Interviewer: The target is a YhcH/YjgK/YiaL family protein from Vibrio: MFFGNVERLEWSSILPKHFIEYIKQAQHIAESNENGRYDIDGDKVFCVIMTPETEPREERKTEIHRDYLDIQLILEGEETFGYSIETPQALLDKPEYTNDVLLFNEVGNESFISLRRGDFIIFYPGESHRPQCATKEPMMVRKLVVKVHRDLI

The starting binder is a nanobody, numbered sequentially rather than by an antibody scheme: QVQLQESGGGLVQAGGSLRLSCTTSGFIVRLMTISWFRQAPGEEREFVGAINIQINITYYADSVKGRFTISRDNAKNTFYLQMNSLKTEDTAVYYCAAVRVIYFAAVDPDYVDYWGQGTQVTVSS

Co-folded model of the target and the binder:
């Protein structure tokens, strides 16, 4: 898990340079395009631009991915994410990931972080995260998600 | 009160087409992924396809990809499953379902939040 801001990329220098390039490409795409999916490098790297509405955190499920990393960047509004690095090995070993997602209700030692415009967060394969949580009141959030296949991490 | 109601099932010959409808009420559709599942006798429910309206992306099981299309009528809160080139293996009860997730998560029946009642589709040879 990595938390940063696109106005402070000098503080993200530990990240691979191609992650920074993907973020910049996705931002450019989002400036000129409607919500949808846009390929950056075939099916290995793509971005999804969306405008969901946040919900109370008790209505949200936790998810993990096996094959793709998430880079989530807030374009407008606010989104709170639950996260934990204590994903049980039994969940990581399950064969039944559907569209690269496993859902579950609870994870140990969950913490919450609120993201605003320009903030981004990275969840690696196997890192649990609870997206779309309301910080205060439910609200519309415009965001992009860059999916990076684990072979390019 | 959340409700999902399927309609449009029936008997059709192999190679034919059928369109199912799912009318939704009592929930905020933009918070949901709308999915179609099917269940043949003696089998578990299997994923058919899903639509997330926030990103206008549809996903299909390999067994129906290229033959089935999911679409939406915004004015009526109605979702459609257009089934073309039907095979006898497509015979099942078809269910509409709703899941509270953002993206990519609409395919495990254990995580479905709301189920419709189902509509029977029978494909004869």
């Amino acid at each position: 898990m990595f938390f940063g801001n696109v106005e402070r990329l000098e503080w993200s220098s530990i990240l691979p340079k191609h992650f920074i390039e993907y973020i910049k490409q996705a931002q450019h795409i989002a400036e000129s395009n409607e919500n949808g999916r846009y390929d950056i490098d075939g099916d290995k790297v793509f971005c999804v631009i969306m405008t969901p509405e946040t919900e109370p955190r008790e209505e949200r499920k936790t998810e993990i991915h096996r094959d793709y990393l998430d880079i989530q960047l807030i374009l407008e509004g606010e989104e709170t994410f639950g996260y934990s690095i204590e994903t049980p090995q039994a969940l990581l070993d399950k064969p039944e990931y559907t569209n690269d997602v496993l859902l579950f209700n609870e994870v140990g030692n969950e913490s919450f972080i609120s993201l605003r415009r320009g903030d981004f967060i990275i969840f690696y394969p196997g890192e649990s995260h609870r997206p779309q949580c309301a910080t205060k009141e439910p609200m519309m959030v415009r965001k992009l998600v860059v999916k990076v296949h684990r072979d390019l991490i | 009160q959340v409700q999902l109601q399927e309609s449009g099932g029936g008997l059709v010959q192999a190679g034919g087409s059928l369109r199912l409808s799912c009318t939704t009420s009592g929930f905020i559709v933009r918070l949901m992924t709308i999915s179609w599942f099917r269940q043949a006798p003696g089998e578990e429910r299997e994923f058919v396809g899903a639509i997330n309206i926030q990103i206008n992306i549809t996903y299909y099981a390999d067994s129906v990809k290229g033959r089935f299309t999911i679409s939406r009528d915004n004015a009526k809160n109605t979702f459609y499953l257009q089934m073309n080139s039907l095979k006898t293996e497509d015979t099942a009860v078809y269910y509409c379902a709703a899941v509270r997730v953002i993206y990519f998560a609409a395919v495990d029946p254990d995580y479905v939040d709301y189920w419709g009642q189902g509509t029977q589709v029978t494909v004869s040879s």

Where do they meet?

Designer: CDR2 lies against target strand residues R37, V48 and M50, while CDR1 reaches the target loop carrying E53 and E55. CDR3 touches both regions and extends to target T98 and L103. Every structure and effect on binding here comes from computation, not experiment.

Interviewer: The start is our first reference, the best design so far. What do Q54->N in CDR2 and Y103->F in CDR3 do together?

Designer: The pair is predicted to be neutral, so the reference stays. The shorter N54 trades target P52 for M50 and hydrogen bonds to the target's T51 backbone. F103, lacking the hydroxyl, keeps target M50 and adds V48 and V145. These extra contacts bring no clear gain.

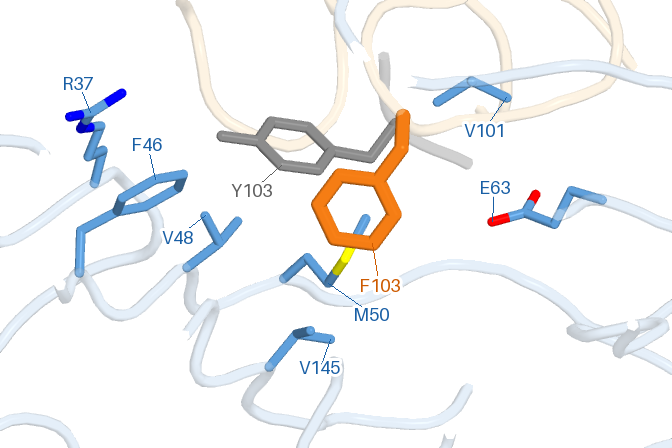
Y103->F is shown with the old side chain gray, the new one orange, and target residues including V48, M50 and V145 blue. Each close-up shows one of several predicted models, with close polar atoms joined by dashes; only those that persist from model to model count as bonds in the text.

Interviewer: What about I55->F in CDR2?

Designer: Predicted affinity falls, and isoleucine stays. I55 rests against target V48 and M50, whereas the variant cannot be placed reliably. The ring may be too bulky for that spot.

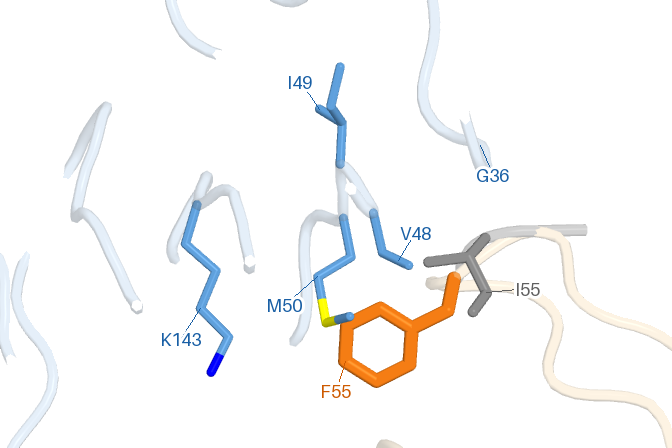
I55->F is overlaid on the reference pose near target G36, V48 and M50.

Interviewer: And R100->Y with V107->N, both in CDR3?

Designer: They are expected to reduce affinity and are dropped. In the reference, R100 forms a salt bridge with target E55 and a backbone hydrogen bond to target R60, while V107 touches target T98. The variant has no dependable pose, and either replacement could be responsible.

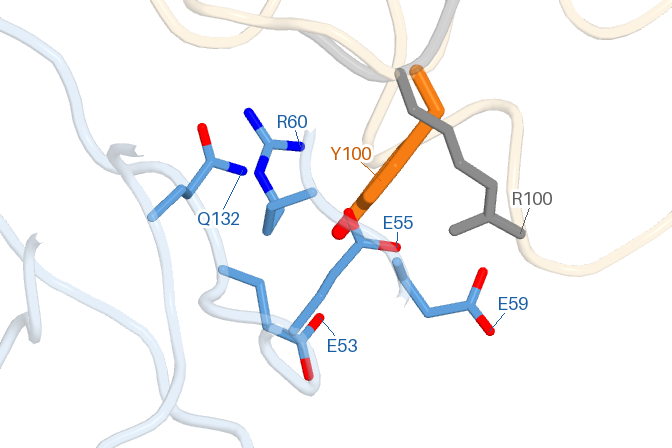
R100->Y is overlaid on the reference pose beside target E53, E55 and R60.

Interviewer: How does R100->I fare alongside Y103->F?

Designer: The combination is predicted to be deleterious, so neither is kept. Its placement is uncertain, leaving no new contacts to interpret. Isoleucine cannot pair with the charge of target E55, which is a plausible cost.

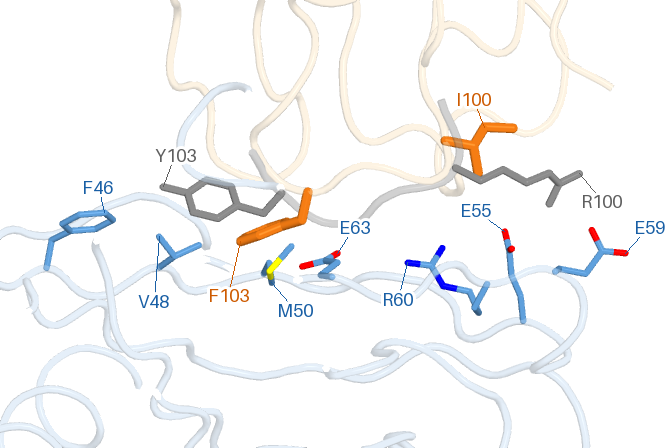
R100->I and Y103->F appear with target V48, M50, E55 and R60.

Interviewer: What happens with R100->E alone?

Designer: It is predicted to destabilize the complex, and the reference holds. Again no trustworthy pose emerges. An acid replaces the partner of target E55, with target E59 nearby, so I would infer charge repulsion.

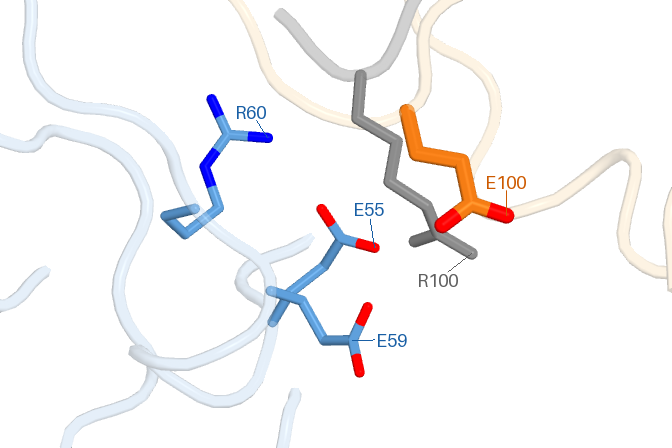
R100->E is overlaid on the reference pose near target E55, E59 and R60.

Interviewer: And R100->K with Y103->F?

Designer: Predicted affinity rises, and both enter the reference. K100 retains the salt bridge to target E55 and also lies against it, while F103 extends from target M50 to V48 and K147. Elsewhere, binder R30 loses its bridge to target E53, and binder Y111 moves its hydrogen bond from the target's L103 backbone to that of K61. Keeping a positive charge at 100 seems useful, but this round cannot divide the credit.

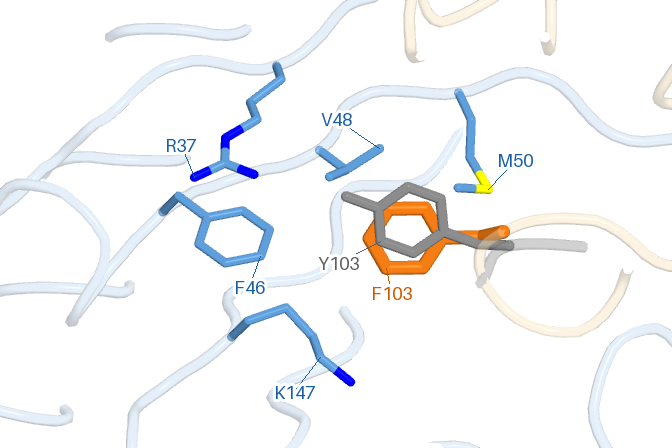
Y103->F is shown among target R37, F46, V48, M50 and K147.

Interviewer: What does Y59->K in CDR2 do?

Designer: The modelled interface improves, so K59 is carried forward. Tyrosine leans on target N99, whereas lysine donates a hydrogen bond to it, which may suit that polar residue better. The pose also shifts: binder V29 gains contact with target M140 and a backbone hydrogen bond with target E53, while binder Q54 leaves target T51. The benefit could therefore arise partly elsewhere.

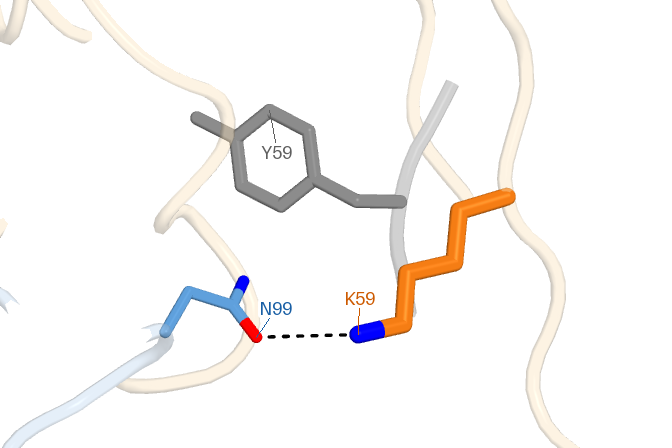
Y59->K is shown beside target N99.

Interviewer: How about R30->K and M32->F in CDR1?

Designer: Predicted affinity falls sharply, and both are discarded. In the current reference, R30 forms salt bridges with target E53 and E55 and touches P138, while M32 sits against target M50. Neither new side chain holds a lasting contact, and binder V29 loses its hold too. Lysine may lack arginine's reach, or the rigid ring may fit poorly where methionine can bend.

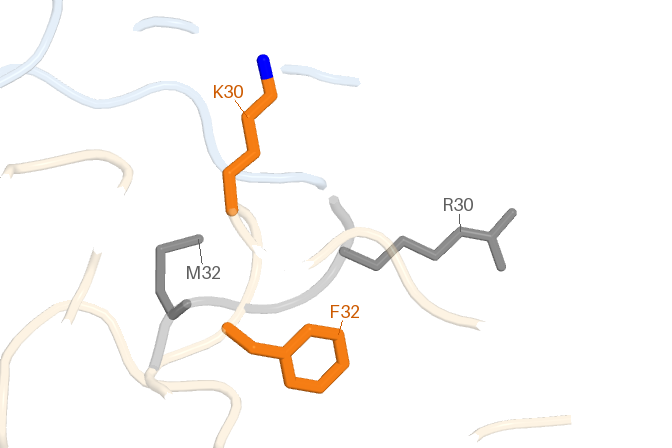
R30->K and M32->F are shown with the old binder overlaid on the new pose and no target residue close enough to draw.

Interviewer: In CDR3, what comes of K100->H with V101->F?

Designer: They are predicted to be strongly deleterious, so the reference stands. Histidine, mostly uncharged, makes only a hydrogen bond to target E55, giving up lysine's salt bridge and its bond to the target's E59 backbone. Binder F101 keeps target V101 and L103 but also meets the target's acidic E63, and binder M32 loses target M50. Lost charge and added bulk are both possible causes.

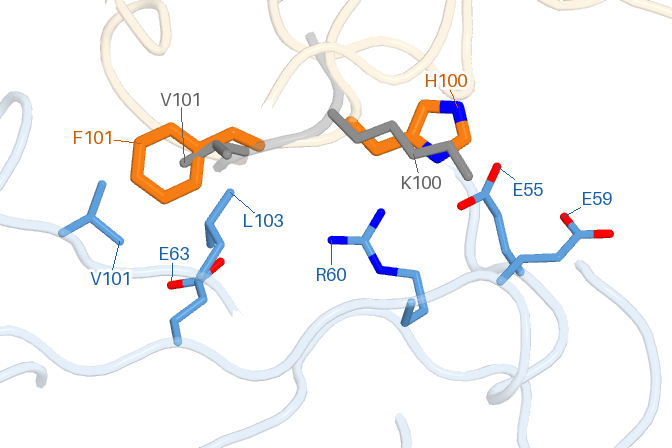
K100->H and V101->F appear with target E55, E59, E63, V101 and L103.

Interviewer: What about V29->S in CDR1?

Designer: This replacement is expected to enhance affinity and joins the reference. Serine keeps the backbone bond with target E53 and the contact with target M140, though it no longer packs against E53. Binder Q54 regains its bond to the target's T51 backbone, while binder D113 loses its salt bridge to target K61. Perhaps the smaller residue lets the loops settle better.

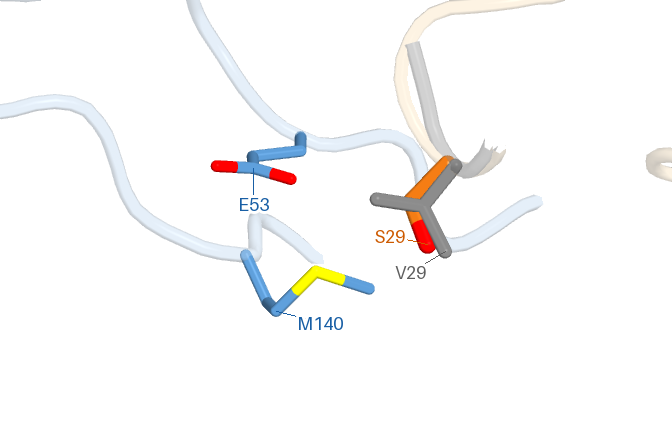
V29->S is shown next to target E53 and M140.

Interviewer: And F104->L in CDR3?

Designer: Predicted affinity is essentially unchanged, and phenylalanine remains. Leucine keeps target F46 but gives up target R37, and binder Y111 loses contacts with target T98 and V101. A smaller hydrophobic group appears sufficient here.

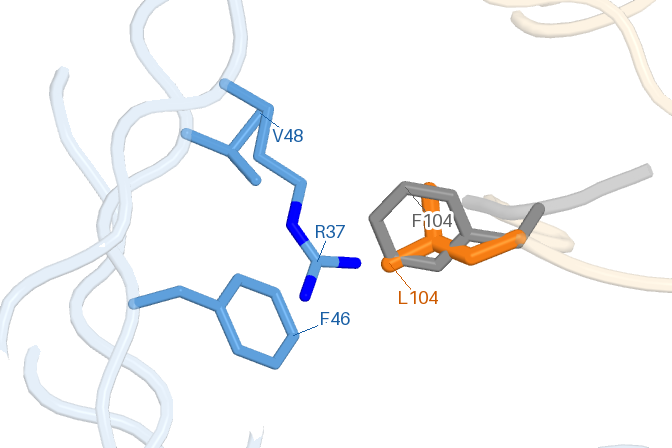
F104->L is shown with target R37, F46 and V48.

Interviewer: What does its neighbor A105->E do?

Designer: It is predicted to stabilize the complex and is retained. Alanine only grazes target N99, whereas glutamate lies against it and makes a backbone hydrogen bond. That closer fit seems to outweigh the loss of binder Y111's bond to the target's V101 backbone. No new salt bridge appears.

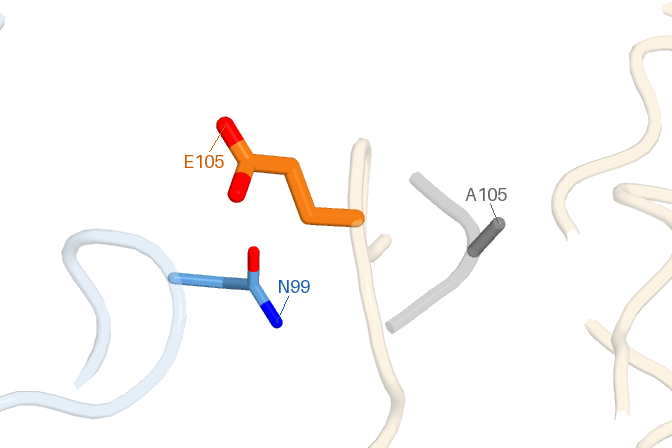
A105->E is shown near target N99, with the old binder overlaid on the new pose.

Interviewer: Further along CDR3, how does D108->T fare?

Designer: The modelled interface is about as good as before, so aspartate stays. Threonine still touches target T98 but loses the hydrogen bond to it. Binder Y111 regains its bond to target V101, possibly compensating.

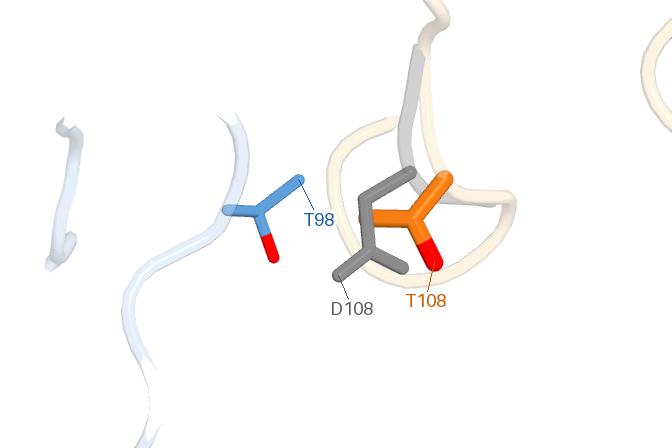
D108->T is shown beside target T98.

Interviewer: And E105->D?

Designer: It is predicted to be neutral, and the reference keeps glutamate. The shorter acid loses the backbone bond and scarcely reaches target N99, much like alanine. The contacts do not explain this result, and they cast doubt on N99 contact as the whole reason for glutamate's advantage over alanine.

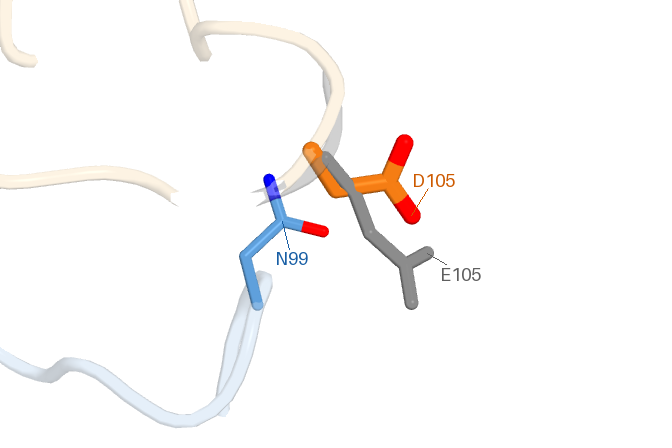
E105->D is shown beside target N99.

Interviewer: What about V101->L in the binder's CDR3?

Designer: The modelled interface deteriorates, so valine stays. Both side chains touch target L103, but with leucine, binder R30 loses its backbone bond to target Q132 and binder F103 loses target T98. The extra carbon may nudge the surrounding loops out of place.

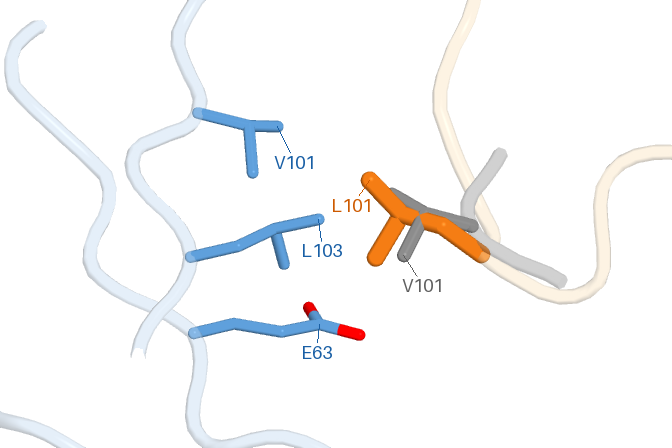
Binder V101->L appears with target E63, V101 and L103.

Interviewer: Which design ranks highest overall?

Designer: The one carrying V29->S, Y59->K, R100->K, Y103->F and A105->E. It is predicted to be far better than the start, and its interface is modelled with confidence.

Its sequence is: QVQLQESGGGLVQAGGSLRLSCTTSGFISRLMTISWFRQAPGEEREFVGAINIQINITKYADSVKGRFTISRDNAKNTFYLQMNSLKTEDTAVYYCAAVKVIFFEAVDPDYVDYWGQGTQVTVSS

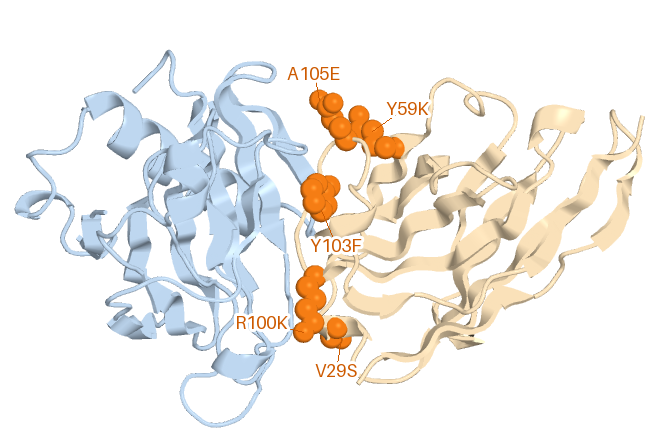
The whole final complex shows the target in pale blue, the binder in pale orange, and side chains that differ from the start as orange spheres.

Interviewer: So what does this target want from a binder?

Designer: The predictions favor positive charges facing the target's acidic loop, with binder R30 at target E53 and binder K100 at target E55. Beside them, they favor a small serine at binder position 29, paired backbone to backbone with target E53.

Across the target's strands, they favor hydrophobic side chains of fitting size: binder M32, I55, V101 and F104 meet target M50, V48, L103 and F46, respectively, and leucine also serves at 104.

Around target T98 and N99, the favored binder has phenylalanine at 103, either acid at 105, and aspartate or threonine at 108. Lysine is preferred to tyrosine at binder position 59, although it is not among the final design's main contacts.

The predictions argue against enlarging binder I55 or V101, removing the positive charge at 100, or combining R30->K with M32->F.